The starting design is a 68-residue minibinder for the Zn-finger in ubiquitin-hydrolases and other protein from Nitrosocosmicus, possibly one domain of a larger protein.

Target: MSKNDQQGQCEHIVQADLKRSGNTQGCEECEKTGSEWVHLRLCLTCGHVGCCDASRNKHGTKHFKDTMHPVIKSYEPGESWKWCFVDEIFAE

Starting design: QPRLSRYFQRYIKQAKTPDAIELLAKAIIKHLRRKKAAGELSDPEDRRFYEEFQDDPELAKEYLKQLQ

Backbone model:
Amino acid sequence: MSKNDQQGQCEHIVQADLKRSGNTQGCEECEKTGSEWVHLRLCLTCGHVGCCDASRNKHGTKHFKDTMHPVIKSYEPGESWKWCFVDEIFAE
Amino acid sequence: QPRLSRYFQRYIKQAKTPDAIELLAKAIIKHLRRKKAAGELSDPEDRRFYEEFQDDPELAKEYLKQLQ
Repeated sequence: MSKNDQQGQCEHIVQADLKRSGNTQGCEECEKTGSEWVHLRLCLTCGHVGCCDASRNKHGTKHFKDTMHPVIKSYEPGESWKWCFVDEIFAE
Repeated sequence: QPRLSRYFQRYIKQAKTPDAIELLAKAIIKHLRRKKAAGELSDPEDRRFYEEFQDDPELAKEYLKQLQ
């Protein structure tokens, strides 16, 4: 692998459970309160499904802040990207 | 097409929401900052992107929207 490819990878993403299923269909916290979300993010540590930062409540980012689980995956059809909050790395 | 490093070109098409585009902009700026610090920021398109947007992630986000 080239040096740039290796530096573009993050240990948290490498160790993430890439086949993790979501615990809920929608944003877990929003469903409990009847709130709306825009798009969904899946925590690859524990399966938490939280709303994105374009949403009013931003539960995906709140979940990171509460748990320090480092990696989310987009939970939207047609999107395959992951984000590491700790290293600020965007990956497939 | 060498506007950005090859690492990010495929993600530009996948970042379909404003918050995803913002995350991508931060990632590109951080990546290019690291390359500059290591003396590896040699691609003229990457260098121009970094010089223009390193302190303005909102402007970077708007630019990335145009590439989609």

Every structure and binding effect here comes from prediction, not from laboratory testing. The binder meets the target with its first two helices and their connecting loop. From helix 1, Arg10, Tyr11 and Gln14 gather around target Glu92. From helix 2, Ala20, Leu23 and Leu24 cover an aromatic patch formed by target Trp81, Trp83 and Phe90, while binder Asp19 forms a salt bridge with target Arg41.

## Mutant 1: Q14H

Problem: Does Q14H increase, decrease or preserve binding?

Solution: Predicted binding decreases sharply. Binder Gln14, in helix 1, hydrogen-bonds to target Ser80 and Glu92. With histidine, no reliable pose emerges, perhaps because a rigid ring fits poorly where a flexible chain lay.

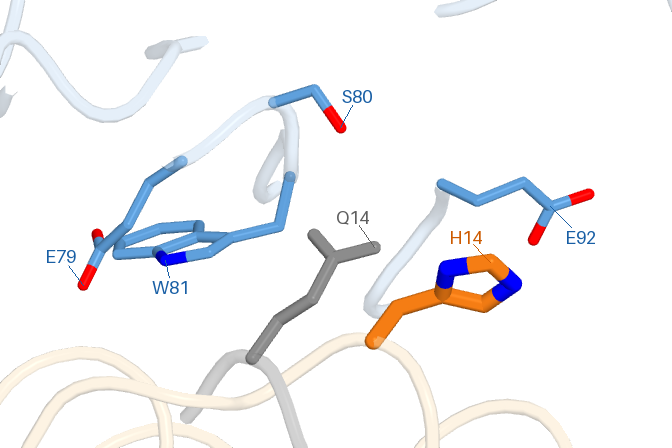
Q14H beside target Glu79, Ser80, Trp81 and Glu92, with the old side chain gray, the new one orange and target residues blue. Only one of the repeated predictions is pictured each time, with dashes for its possible hydrogen bonds; the text counts only contacts that most of the models share.

## Mutant 2: L23A

Problem: Is there any binding benefit from L23A?

Solution: None; it is a serious predicted liability. Binder Leu23 rests against target Trp81, Trp83 and Phe90. The mutant cannot be placed with confidence, and alanine is probably too short to cover those rings.

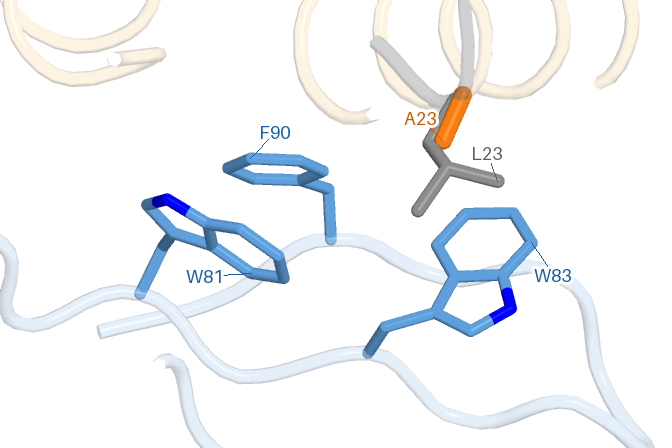
L23A overlaid on the earlier pose, with target Trp81, Trp83 and Phe90.

## Mutant 3: K16Y/D19F

Problem: Would K16Y/D19F be a step backward?

Solution: Yes, modelled binding worsens greatly. Binder Lys16, in the loop, only grazes target Glu79, whereas Asp19 pairs with Arg41 and hydrogen-bonds to the Asp53 backbone. The mutant's pose is uncertain. Losing the salt bridge is a plausible cause, but the two mutations cannot be separated.

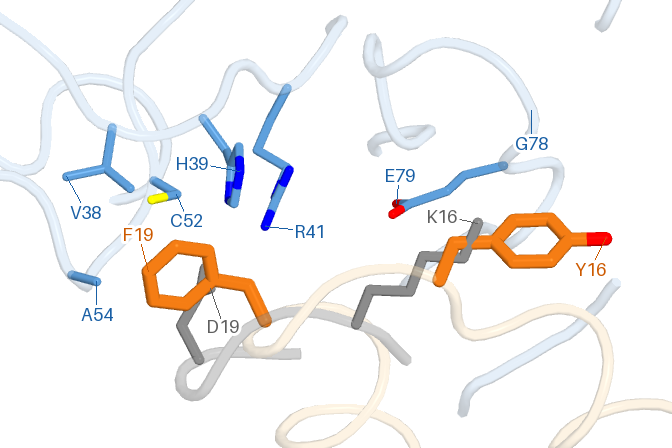
K16Y/D19F near target His39, Arg41, Cys52, Ala54 and Glu79.

## Mutant 4: Y7K/A27S

Problem: Is binding diminished in the Y7K/A27S mutant?

Solution: No, it is predicted to be greatly enhanced. Binder Tyr7, in helix 1, has no lasting contact, while Lys7 reaches target Met1. In helix 2, Ala27 only brushes the target, while Ser27 sits against Ile89 and Phe90 and hydrogen-bonds to the Phe90 backbone, as suits a small hydroxyl beside a strand.

The pose shifts: binder Gln14 gains a backbone hydrogen bond to target Trp81, and Leu23 leaves Phe90. Neither mutation can take sole credit, and both enter the running best.

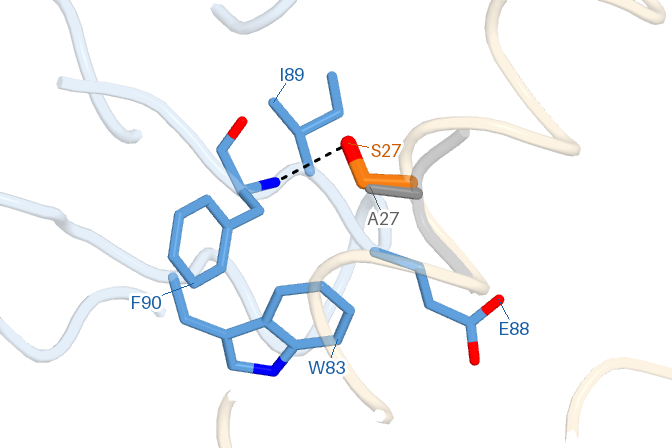
A27S beside target Trp83, Glu88, Ile89 and Phe90.

## Mutant 5: L23K

Problem: Would L23K count as an affinity-maturing mutation?

Solution: Yes, predicted affinity improves. Binder Leu23 touches target Trp81 and Trp83. Lysine keeps the Trp83 contact and adds a salt bridge to Asp53. Its long hydrocarbon stem and charged tip seem suited to an aromatic patch with an acidic rim. L23K joins the running best.

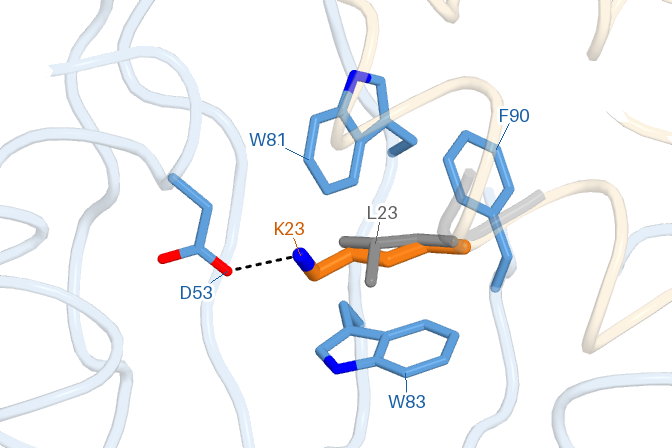
L23K with target Asp53, Trp81, Trp83 and Phe90.

## Mutant 6: Y11K

Problem: Is the Y11K mutant likely to gain or lose affinity?

Solution: It is predicted to lose a great deal. Binder Tyr11 lies against target Phe90 and Glu92, and lysine leaves no dependable pose. Despite the nearby acid, this site appears to prefer nonpolar bulk to positive charge.

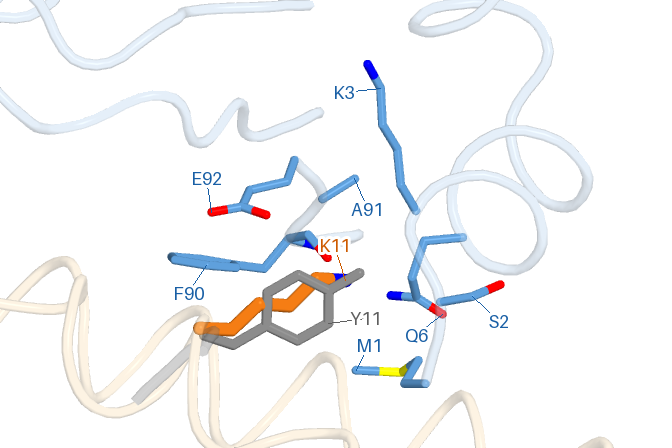
Y11K overlaid on the earlier pose, with target Phe90, Ala91 and Glu92.

## Mutant 7: F8P/Y11A

Problem: How should the effect of F8P/Y11A on binding be classified?

Solution: As a large predicted decrease. Binder Phe8 has no regular target contact here, but proline can disrupt helix 1. Alanine removes the Tyr11 ring that meets target Phe90 and Glu92. Either could explain why the mutant finds no settled position.

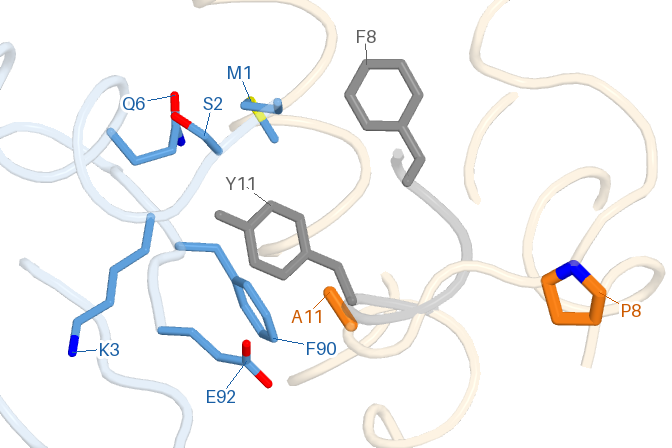
F8P/Y11A overlaid on the earlier pose, with target Met1, Gln6, Phe90 and Glu92.

## Mutant 8: T17H

Problem: Does T17H bring any binding benefit?

Solution: No, it is a predicted liability. Binder Thr17, in the loop, touches target His39 and hydrogen-bonds to Arg41. Histidine keeps the first contact but bonds to Glu79 instead, and binder Asp19 loses its bond to the Asp53 backbone. A few new contacts elsewhere apparently fail to compensate.

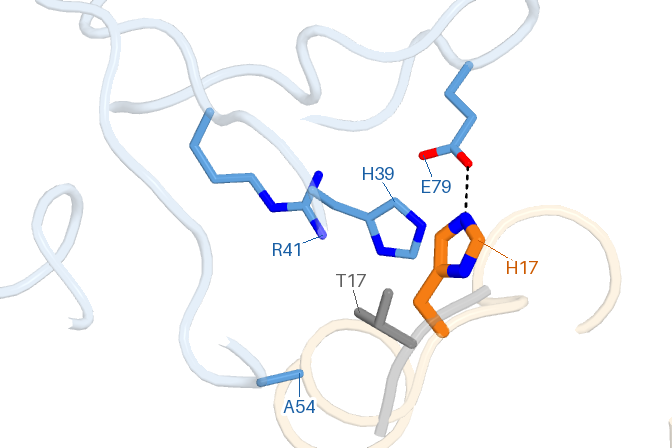
T17H with target His39, Arg41, Ala54 and Glu79.

## Mutant 9: Y11K/I21L

Problem: Would Y11K/I21L set this binder back?

Solution: Yes, computed binding is much worse. Binder Tyr11 again gives up its place against target Phe90 and Glu92, and no convincing pose results. Ile21, in helix 2, has no steady target contact, and changing it does not rescue Y11K.

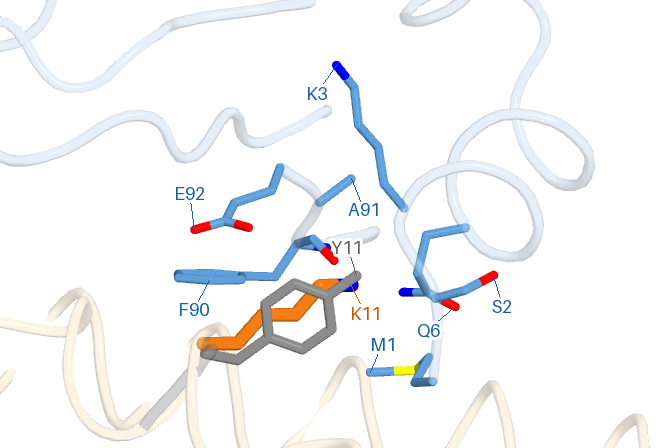
Y11K overlaid on the earlier pose, near target Gln6, Phe90 and Glu92.

## Mutant 10: K23G/L24R

Problem: Does K23G/L24R diminish binding?

Solution: Yes, severely, in the prediction. Glycine removes binder Lys23's contacts with target Asp53 and Trp83 and may loosen helix 2. Arginine puts a charge where Leu24 meets target Phe90. The pose becomes unreliable, and either mutation could be responsible.

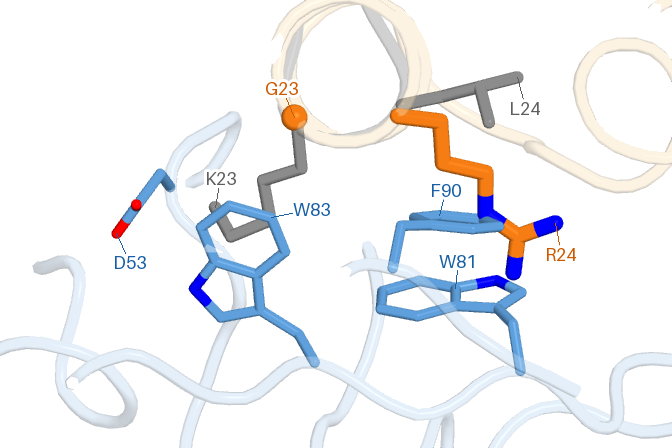
K23G/L24R overlaid on the earlier pose, with target Asp53, Trp81, Trp83 and Phe90.

## Mutant 11: K23V

Problem: Does K23V mature affinity?

Solution: No, it badly erodes predicted affinity. Binder Val23 touches target Trp81 and Trp83 in a different pose, without lysine's salt bridge to Asp53. Leucine also lacks that bridge yet is tolerated, so valine's shorter, beta-branched shape may add to the cost.

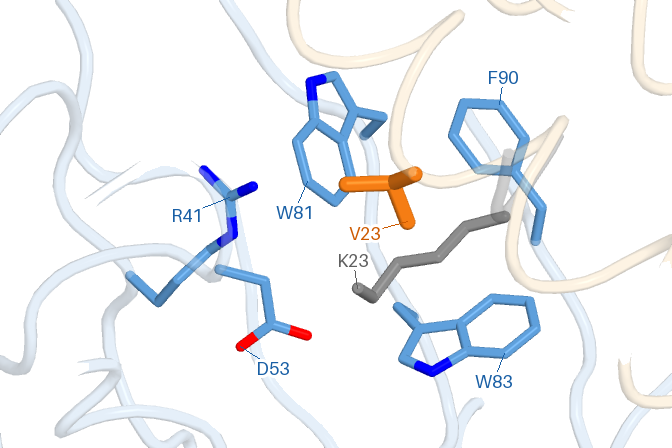
K23V with target Arg41, Asp53, Trp81, Trp83 and Phe90.

## Mutant 12: Q14N

Problem: Should the Q14N mutant gain or lose affinity?

Solution: It is expected to lose affinity. In the running best, binder Gln14 hydrogen-bonds to target Gly78 and Ser80 and touches Glu79. Asparagine keeps the backbone bond to Trp81 but trades those loop contacts for Glu92. Being one carbon shorter, it may lack the reach this site needs.

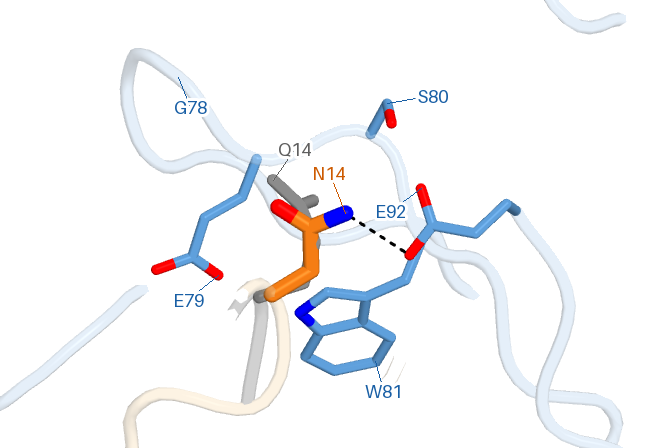
Q14N with target Gly78, Glu79, Ser80, Trp81 and Glu92.

## Mutant 13: Q14M

Problem: Is binding increased, decreased or unchanged by Q14M?

Solution: It is predicted to increase. Binder Met14 gives up glutamine's hydrogen bonds and lies against target Trp81 and Glu92, while binder Ala15 gains contact with Phe90. Taken with histidine and asparagine, this suggests that length and flexibility matter more here than polarity. Q14M is carried forward.

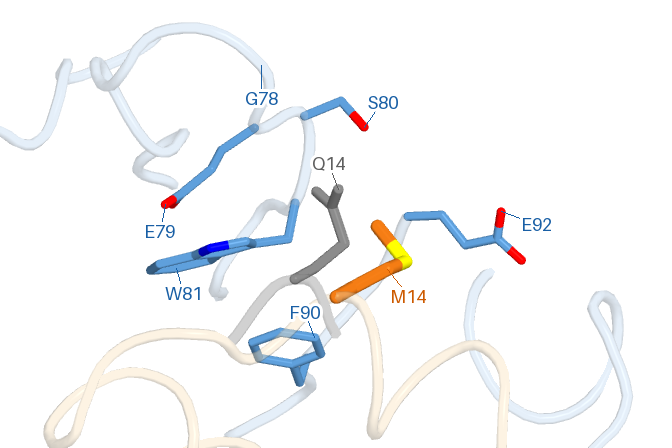
Q14M with target Glu79, Ser80, Trp81, Phe90 and Glu92.

## Mutant 14: Y11K

Problem: With Met14 in place, is there any binding benefit from Y11K?

Solution: None; the predicted penalty is heavy. Binder Tyr11 now touches target Met1, Gln6, Phe90, Ala91 and Glu92. Lysine again yields no trustworthy pose, probably because it replaces that broad nonpolar surface poorly.

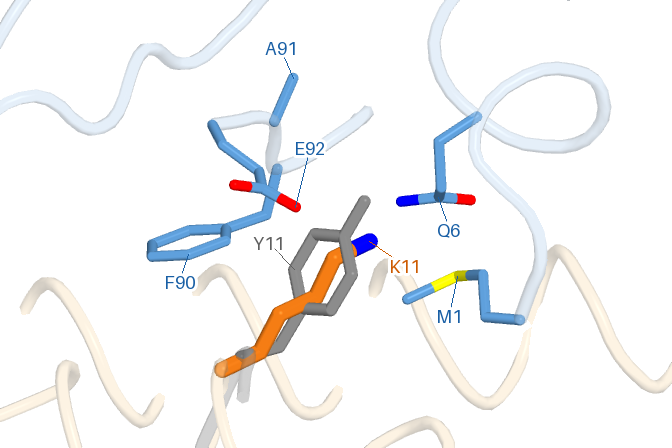
Y11K overlaid on the earlier pose, with target Met1, Gln6, Phe90, Ala91 and Glu92.

## Mutant 15: F8L

Problem: Would F8L be a step backward?

Solution: Yes, a large one for predicted binding. Binder Phe8 now touches target Met1, a contact leucine does not hold. Binder Arg10, Tyr11 and His31 also lose contacts with target Glu92, Gln6 and Asp5, respectively. The ring may help seat helix 1 as a whole.

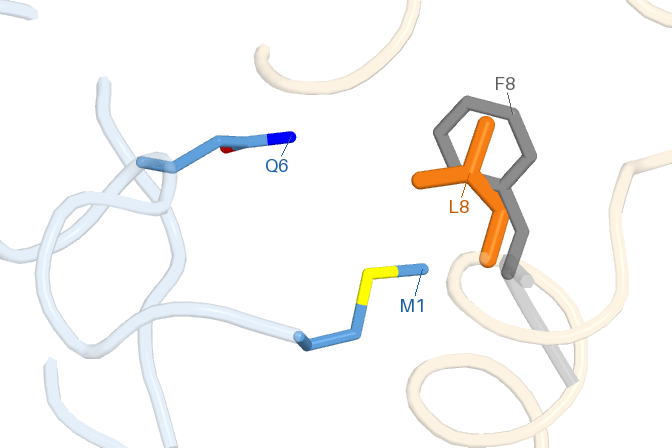
F8L near target Met1 and Gln6.

## Mutant 16: Y11K/H31E

Problem: Is binding diminished in the Y11K/H31E mutant?

Solution: Yes, modelled binding is diminished. Binder Lys11 touches target Phe90 and Glu92 and hydrogen-bonds to the Phe90 backbone, but misses tyrosine's contacts with Met1, Gln6 and Ala91. In helix 2, Glu31 meets target Gln6, whereas His31 meets Met1 and Asp5. The loss is milder than with Y11K alone, so H31E seems to cushion it, though the contacts do not show why.

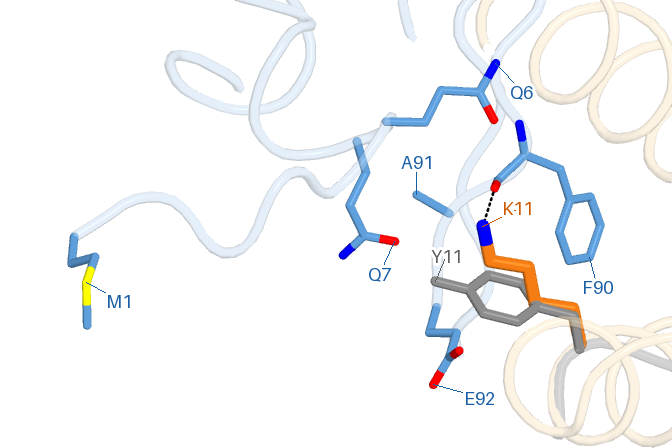
Y11K with target Met1, Gln6, Gln7, Phe90, Ala91 and Glu92.

## Mutant 17: Y11L/E22D

Problem: Would Y11L/E22D be considered affinity-maturing?

Solution: Yes, computed affinity rises. Binder Leu11 keeps tyrosine's contacts with target Phe90, Ala91 and Glu92 while releasing Met1 and Gln6, which suggests that an aromatic ring is dispensable. Position 22, in helix 2, has no steady contact before or after. Elsewhere, binder Ala20 reaches target Phe90, Ser27 hydrogen-bonds to the Glu88 backbone, and Lys30 forms a salt bridge with Glu88. Neither mutation is tested alone, and both join the running best.

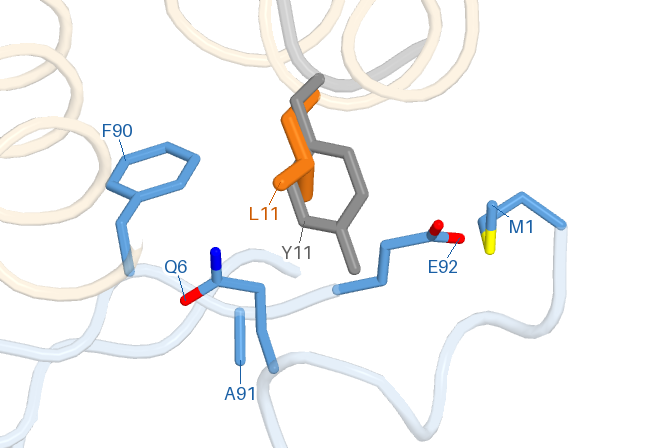
Y11L with target Met1, Gln6, Phe90, Ala91 and Glu92.

## Mutant 18: E45D

Problem: Is the E45D mutant likely to gain or lose affinity?

Solution: A large loss is predicted. Binder position 45, in helix 3, has no lasting target contact with either acid. Yet the pose shifts, with Leu11 leaving target Glu92 and Ser27 no longer nestling against Ile89 and Phe90. Aspartate is less favorable in helices, but the contacts do not explain this distant effect.

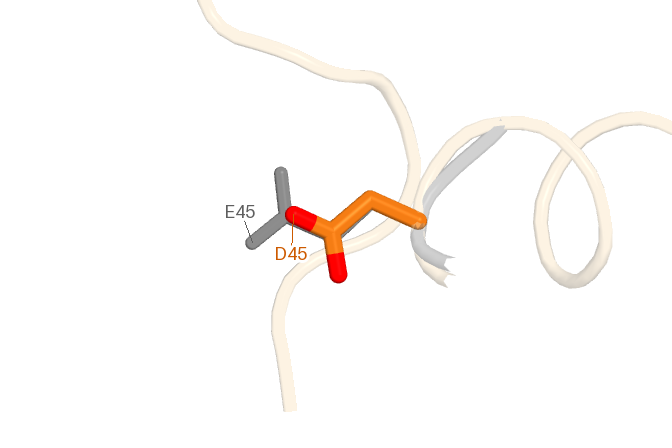
E45D with the old binder overlaid on the new pose and no target residue close enough to draw.

## The final design

The best design overall is mutant 17, which carries Y7K/Y11L/Q14M/E22D/L23K/A27S. It has a confidently modelled interface and is predicted to bind far better than the start.

Final design: QPRLSRKFQRLIKMAKTPDAIDKLAKSIIKHLRRKKAAGELSDPEDRRFYEEFQDDPELAKEYLKQLQ

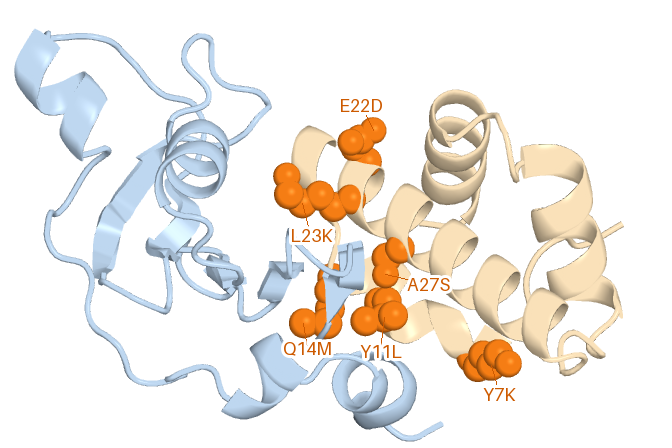
The final complex, with the target pale blue, the binder pale orange and side chains that differ from the start as orange spheres.

## What this target wants

The predictions favor nonpolar cover for target Trp81, Trp83 and Phe90. The binder supplies it with leucine at 11 and 24, a long, flexible methionine at 14, and small alanines at 15 and 20. At 23 they favor lysine, whose stem lies along the tryptophans while its tip reaches target Asp53.

Polar contacts surround this patch. Binder Thr17 and Asp19 engage target Arg41, Arg10 pairs with Glu92, Lys30 pairs with Glu88, and Ser27 hydrogen-bonds to the backbone of Glu88 and Phe90. Of these binder residues, only Thr17 is tested singly.

The predictions disfavor lysine at binder position 11, histidine or asparagine at 14, histidine at 17, and short side chains at 23. They also favor keeping Phe8 and Glu45, since even conservative mutations outside the central patch can be costly.